Mutations in an antibody Fv directed at a streptococcal acyl carrier protein

The target is an acyl carrier protein from Streptococcus: MKDIEKYIKKQIYEISSIKISDHDYNKNLQDMGLDSMQFISLIVSLEEKYNFEFEDDMLVFSKMSSVNSIVKNIIKMKDVSR

The starting antibody Fv, numbered sequentially along each chain, is: VH: QVQLQESGPGLVKPSETLSLTCTVSGFSIRNYTMHWVRQAPGKGLEWLGVILFGGLTFYNTPFTSRLTISVDTSKNQFSLKLSSVTAADTAVYYCARLDTGEETHWGQGTLVTVSS VL: EIVLTQSPDFQSVTPKEKVTITCRASQSVYSFLHWYQQKPDQSPKLLIKHASTLVSGIPSRFSGSGSGTDFTLTINSLEAEDAATYYCQQQASVPLTFGQGTKLEIK

A model of the two together, with the target as the first chain:
Amino acid sequence: MKDIEKYIKKQIYEISSIKISDHDYNKNLQDMGLDSMQFISLIVSLEEKYNFEFEDDMLVFSKMSSVNSIVKNIIKMKDVSR
Amino acid sequence: QVQLQESGPGLVKPSETLSLTCTVSGFSIRNYTMHWVRQAPGKGLEWLGVILFGGLTFYNTPFTSRLTISVDTSKNQFSLKLSSVTAADTAVYYCARLDTGEETHWGQGTLVTVSS
Amino acid sequence: EIVLTQSPDFQSVTPKEKVTITCRASQSVYSFLHWYQQKPDQSPKLLIKHASTLVSGIPSRFSGSGSGTDFTLTINSLEAEDAATYYCQQQASVPLTFGQGTKLEIK
Repeated sequence: MKDIEKYIKKQIYEISSIKISDHDYNKNLQDMGLDSMQFISLIVSLEEKYNFEFEDDMLVFSKMSSVNSIVKNIIKMKDVSR
Repeated sequence: QVQLQESGPGLVKPSETLSLTCTVSGFSIRNYTMHWVRQAPGKGLEWLGVILFGGLTFYNTPFTSRLTISVDTSKNQFSLKLSSVTAADTAVYYCARLDTGEETHWGQGTLVTVSS
Repeated sequence: EIVLTQSPDFQSVTPKEKVTITCRASQSVYSFLHWYQQKPDQSPKLLIKHASTLVSGIPSRFSGSGSGTDFTLTINSLEAEDAATYYCQQQASVPLTFGQGTKLEIK
């Protein structure tokens, strides 16, 4: 869980130069300045890292708007693929 | 010095496939999202689609059945194919990097005319 | 799809006057609204990014404001070289969309 969170924060910084602190875990990423292209780029990097694919309808902010929500969805996807 | 340059046939017959290549220098396309935008004569800008690093594509809704964007990272090029063209596809075609976290970069544009 | 509606479609303006162009989004685009200038036979040039950030090398007479759904581009003392078509563009949602354009002419 902490490893997933750390990787997401690293990827967000590499893609967008946005620094995510521990206090930003539940903040809306669009409000923090992550646009649609950067969001999709983040999701693709996570699919590659964790060897799964999100459904196409999950590639929108309404489904995964925060670091917390992305972590939860990755954990759910790993449990399903077991 | 960043450069994007569109190339391809300027004339395409109806029902055939429009094919363009964007050649990029000054940065590696594997690190950015790369876009195609077009502009019919006297009209506004229309976003066609994007290819992400890793090869994932998104196309504007009217083009999902006709448009293919692909990449050749070894040549630092990405391409557009638009099938079953009509006169409505006559436009200037631009390739672009639209990352506003840095600077945006546009090609000079290439006119493609669809005519018998 | 997020529709961007610009106003006016066309404006003829005397040099040194102030020009205001508006862009309204059909839903919130947060601050992911950008302004482009396009002169005849040229590719678009980015003027303002993220609603209000002036791009390096763009004259300070250009400014942008707004957030959410209502945005404004302002030219505070129009120069003859500002004759062009201006577009707003959003990157909050795929597909990316442009406004229909505002053509400025100089008297």

All structures and outcomes here are computed predictions, and none has been measured in the laboratory.

The first round changes F to Y at light-chain position 32, where the phenylalanine rests against target Q30, G33, L34 and D35. The mutation is predicted to be strongly damaging. No reliable complex is modelled, perhaps because the added hydroxyl has no room against this stretch of the target.

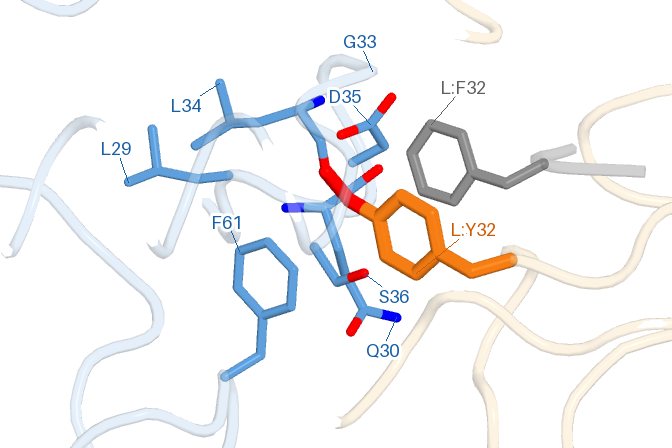
Light-chain F to Y at position 32 near target Q30 and G33 to S36, with the old side chain gray, the new one orange and target residues blue. Each close-up shows one of several predicted models, with close polar atoms joined by dashes; the description keeps to bonds found in a majority of the models.

Round two changes V to W at light-chain position 94, which grazes target S36, M37 and I40. This is predicted to be severely damaging. The Fv can no longer be placed with confidence, suggesting that the space is too small for an indole.

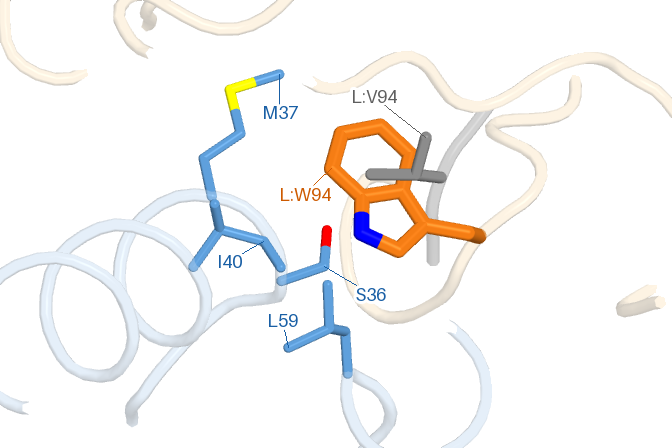
Light-chain V to W at position 94, with target S36, M37, I40 and L59.

Round three changes H to F at heavy-chain position 35, which lies against target M37. The exchange is predicted to be highly damaging, and it leaves the pose uncertain. Although phenylalanine often suits methionine, the smaller size or polar nitrogens of histidine may matter here.

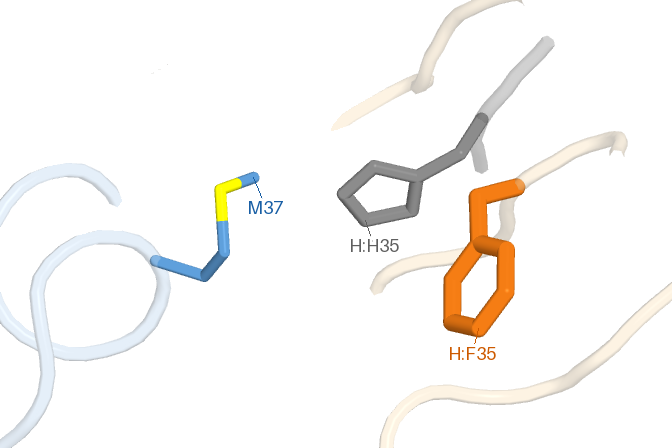
Heavy-chain H to F at position 35, beside target M37.

Round four combines two light-chain mutations, A to Y at position 92 and V to I at position 94. The alanine lightly contacts target Q30 and S36, and the valine target S36, M37 and I40. The pair is predicted to be strongly damaging. No dependable pose results, and while crowding is plausible, neither mutation can be blamed alone.

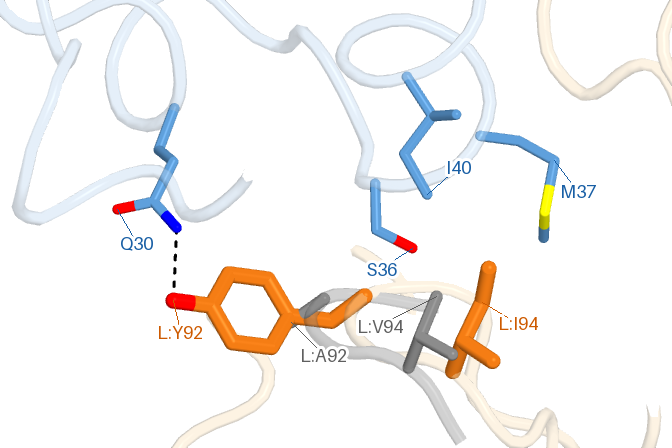
Light-chain A to Y at position 92 and V to I at position 94, with target Q30, S36, M37 and I40.

Round five changes V to Y at heavy-chain position 50, another neighbour of target M37. It is predicted to be severely damaging. The complex is poorly defined, possibly because the ring takes space that the methionine needs.

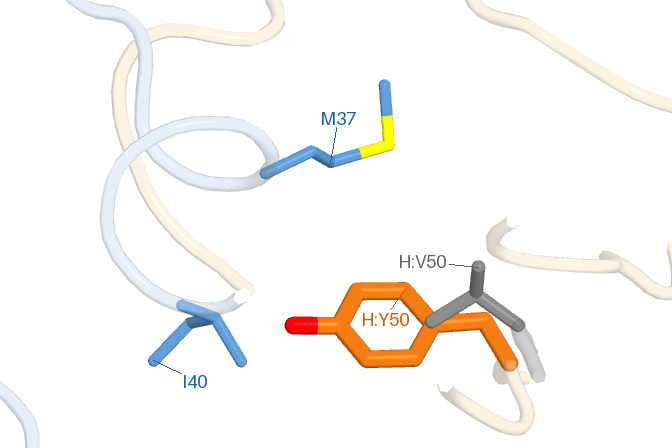
Heavy-chain V to Y at position 50, with target M37 and I40.

Round six changes F to H at heavy-chain position 53, where the ring sits against target S41. The mutation is predicted to be tolerated, without gain, and is not kept. Histidine only brushes that serine, so the original packing probably contributes little.

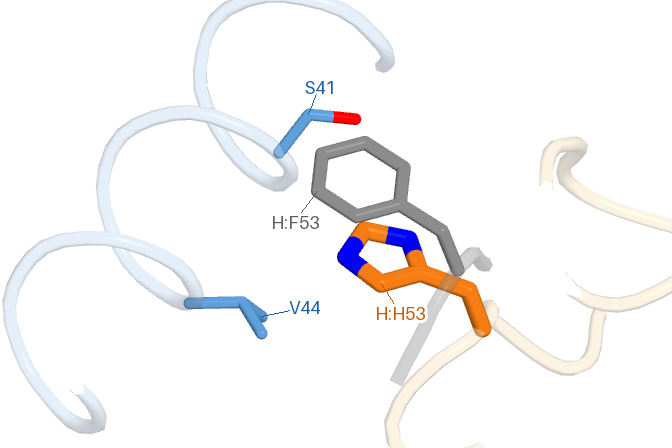
Heavy-chain F to H at position 53, with target S41 and V44.

Round seven changes L to H at heavy-chain position 56, which contacts target V44. This too is predicted to be tolerated, and the parent sequence stands. Histidine forms a hydrogen bond with target E47, while light-chain Y30 loses its bond to target Q30, and the changes may offset one another.

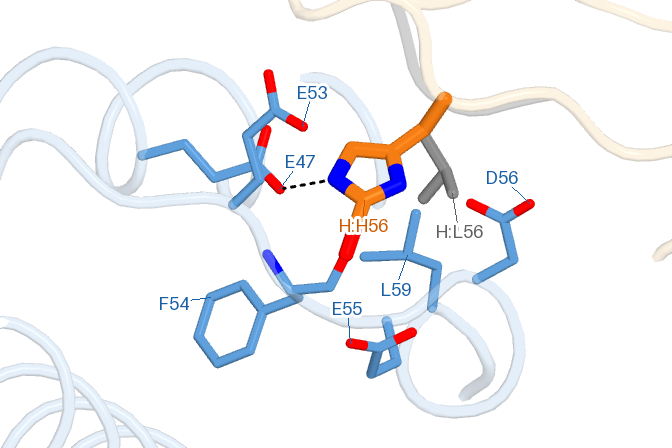
Heavy-chain L to H at position 56 near target E47 and L59, with the old binder overlaid on the new pose.

Round eight pairs T to G at heavy-chain position 33 with Q to R at light-chain position 91. The threonine skims target M37 and S41, while the glutamine hydrogen-bonds to target D35 and, through its backbone, to target S36. The combination is predicted to be damaging and yields no trustworthy pose. Arginine may fit this polar network poorly despite the nearby negative charge, or glycine may loosen its loop, but the effects cannot be separated.

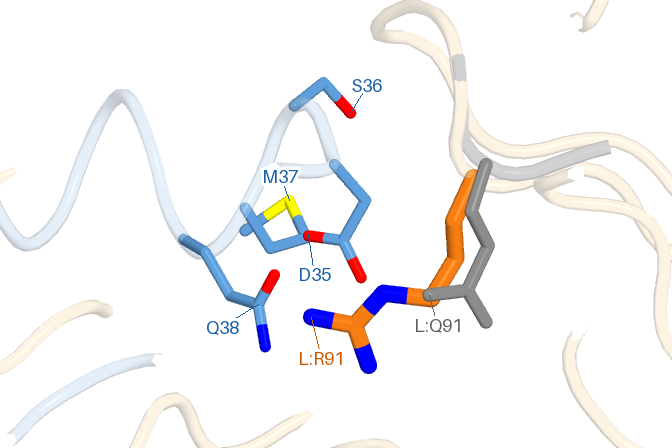
Light-chain Q to R at position 91, with target D35 to Q38.

Round nine changes F to L at heavy-chain position 58, which covers target I40 and L59. The mutation is predicted to be tolerated and is not retained. The pose shifts, bringing heavy-chain L52, F53 and L56 against target V44, I15 and E48, respectively, while the new leucine only grazes target I40 and V44. The gains may compensate for heavy-chain V50 and L52 losing their packing with target M37 and I40, and light-chain Y30 its hydrogen bond to target Q30.

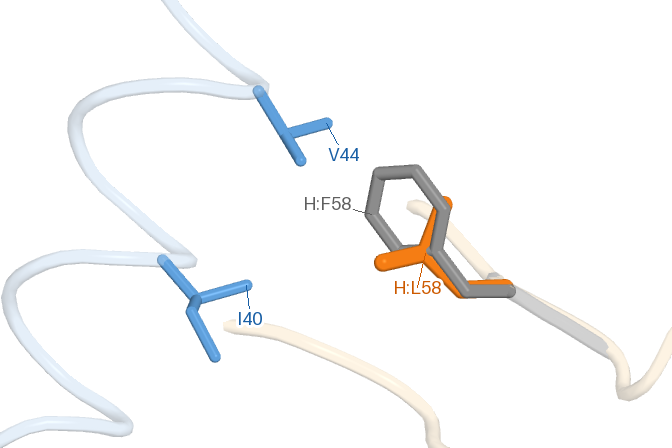
Heavy-chain F to L at position 58 near target I40 and V44, with the old binder overlaid on the new pose.

Round ten combines F to H at heavy-chain position 53 with F to L at light-chain position 32. The former ring contacts target S41, and the latter target Q30, G33, L34 and D35. The pair is predicted to be advantageous, and both enter the parent sequence. Light-chain L32 keeps the contacts with target G33 to D35, while heavy-chain H53 has no consistent partner. Light-chain Q91 now also packs against target D35, and the backbone of light-chain A92 hydrogen-bonds to target Q30. Since the histidine alone is neutral, the leucine probably drives the gain, perhaps by letting the neighbouring CDR-L3 loop settle closer.

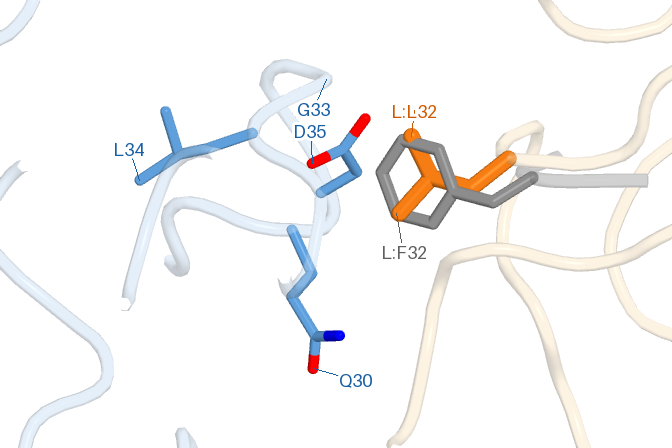
Light-chain F to L at position 32, with target Q30, G33, L34 and D35.

Round eleven changes A to Q at light-chain position 92, the source of that backbone bond to target Q30. This is predicted to be highly damaging. No convincing complex emerges, suggesting that the backbone's close approach requires a small side chain.

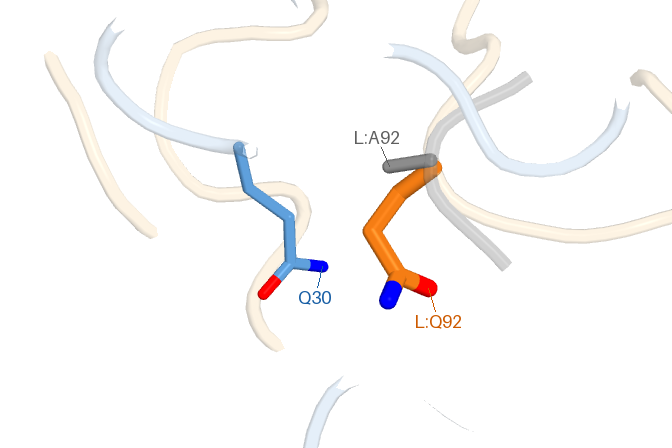
Light-chain A to Q at position 92, beside target Q30.

Round twelve changes Y to I at light-chain position 30, which lies across target Q30 and D31. The mutation is predicted to be strongly damaging. The pose becomes unreliable, probably because a short, branched side chain lacks the reach and flat face of tyrosine.

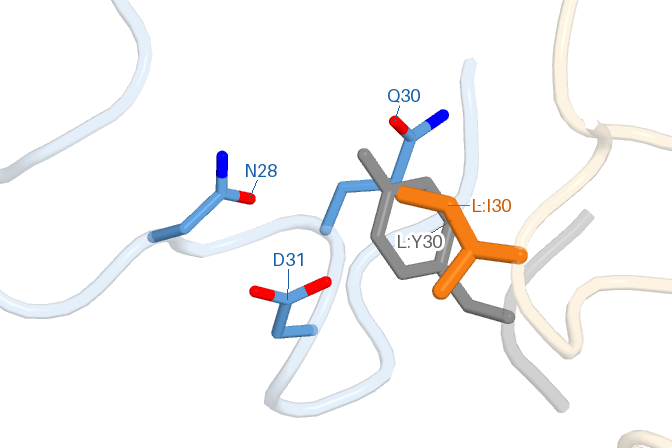
Light-chain Y to I at position 30, with target N28, Q30 and D31.

Round thirteen changes G to K at heavy-chain position 101 in CDR-H3, where glycine scarcely reaches target Q38. It is predicted to be advantageous and is carried forward. Lysine hydrogen-bonds to the backbone of target E14 and lies along target S16 and S17, while heavy-chain T33 gains packing with target M37. The long, positive side chain may suit this helix end, where backbone carbonyls tend to be available.

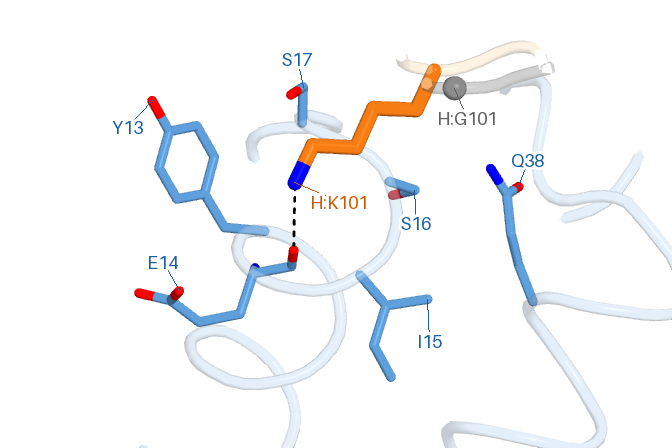
Heavy-chain G to K at position 101, with target Y13 to S17 and Q38.

Round fourteen changes G to T at heavy-chain position 54, which has no persistent target contact. The mutation is predicted to be advantageous and joins the parent sequence. Threonine only brushes target V44 and E48, but heavy-chain L52 gains packing with target V44. The benefit may therefore be indirect, arising from a steadier CDR-H2 loop.

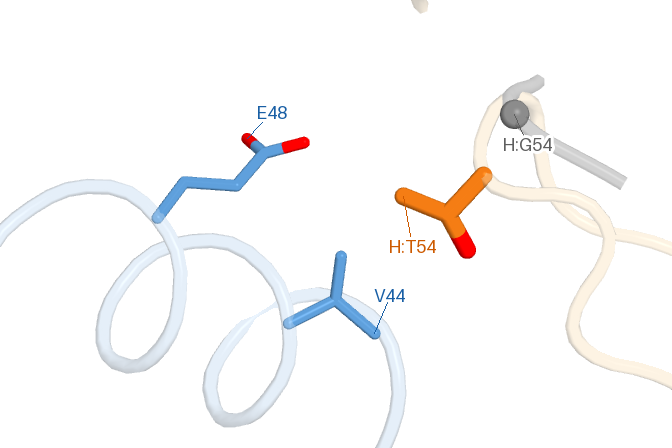
Heavy-chain G to T at position 54, with target V44 and E48.

Round fifteen changes H to R at heavy-chain position 53, which in the current parent sequence hydrogen-bonds to target E48. The exchange is predicted to be tolerated, with no clear gain, so histidine stays. Arginine forms a salt bridge with the same glutamate, whose benefit may be cancelled by the cost of desolvating and ordering a long side chain.

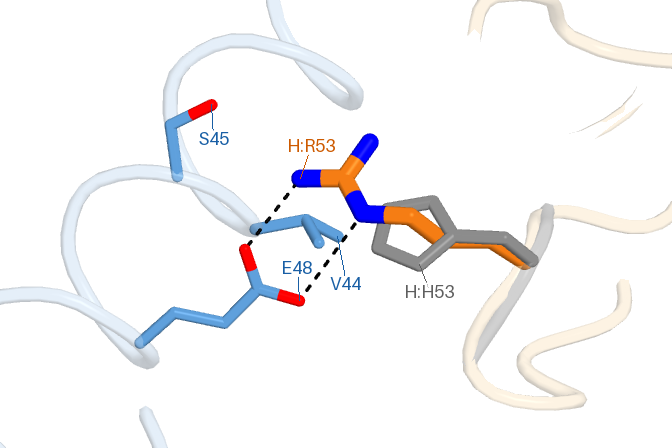
Heavy-chain H to R at position 53, with target V44, S45 and E48.

The best design carries heavy-chain H53, T54 and K101 with light-chain L32, and is predicted to be far better than the start, with a confidently modelled interface. Its sequence is: VH: QVQLQESGPGLVKPSETLSLTCTVSGFSIRNYTMHWVRQAPGKGLEWLGVILHTGLTFYNTPFTSRLTISVDTSKNQFSLKLSSVTAADTAVYYCARLDTKEETHWGQGTLVTVSS VL: EIVLTQSPDFQSVTPKEKVTITCRASQSVYSLLHWYQQKPDQSPKLLIKHASTLVSGIPSRFSGSGSGTDFTLTINSLEAEDAATYYCQQQASVPLTFGQGTKLEIK

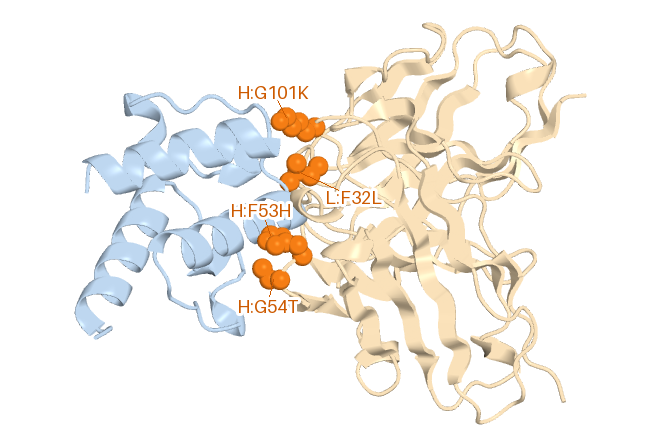
The whole final complex, with the target pale blue, the binder pale orange and side chains that differ from the start as orange spheres.

Against this target, the predictions favor a close fit around M37, supplied by heavy-chain T33, H35 and V50 and light-chain L96. Nearby, hydrophobic heavy-chain L52 and F58 cover target I40, V44 and L59. Along target Q30 to S36, they favor a light chain with aromatic Y30, compact and nonpolar L32, hydrogen-bonding Q91 and small A92. They also favor replacing two heavy-chain glycines, with a lysine at position 101 that reaches the backbone of target E14 and a threonine at position 54.

Heavy-chain positions 53, 56 and 58 appear more permissive, although a new hydrogen bond or salt bridge there does not by itself ensure a predicted gain. The changes to avoid are the loss of the ring at light-chain position 30 and added bulk at heavy-chain positions 35 and 50 or light-chain positions 32, 92 and 94.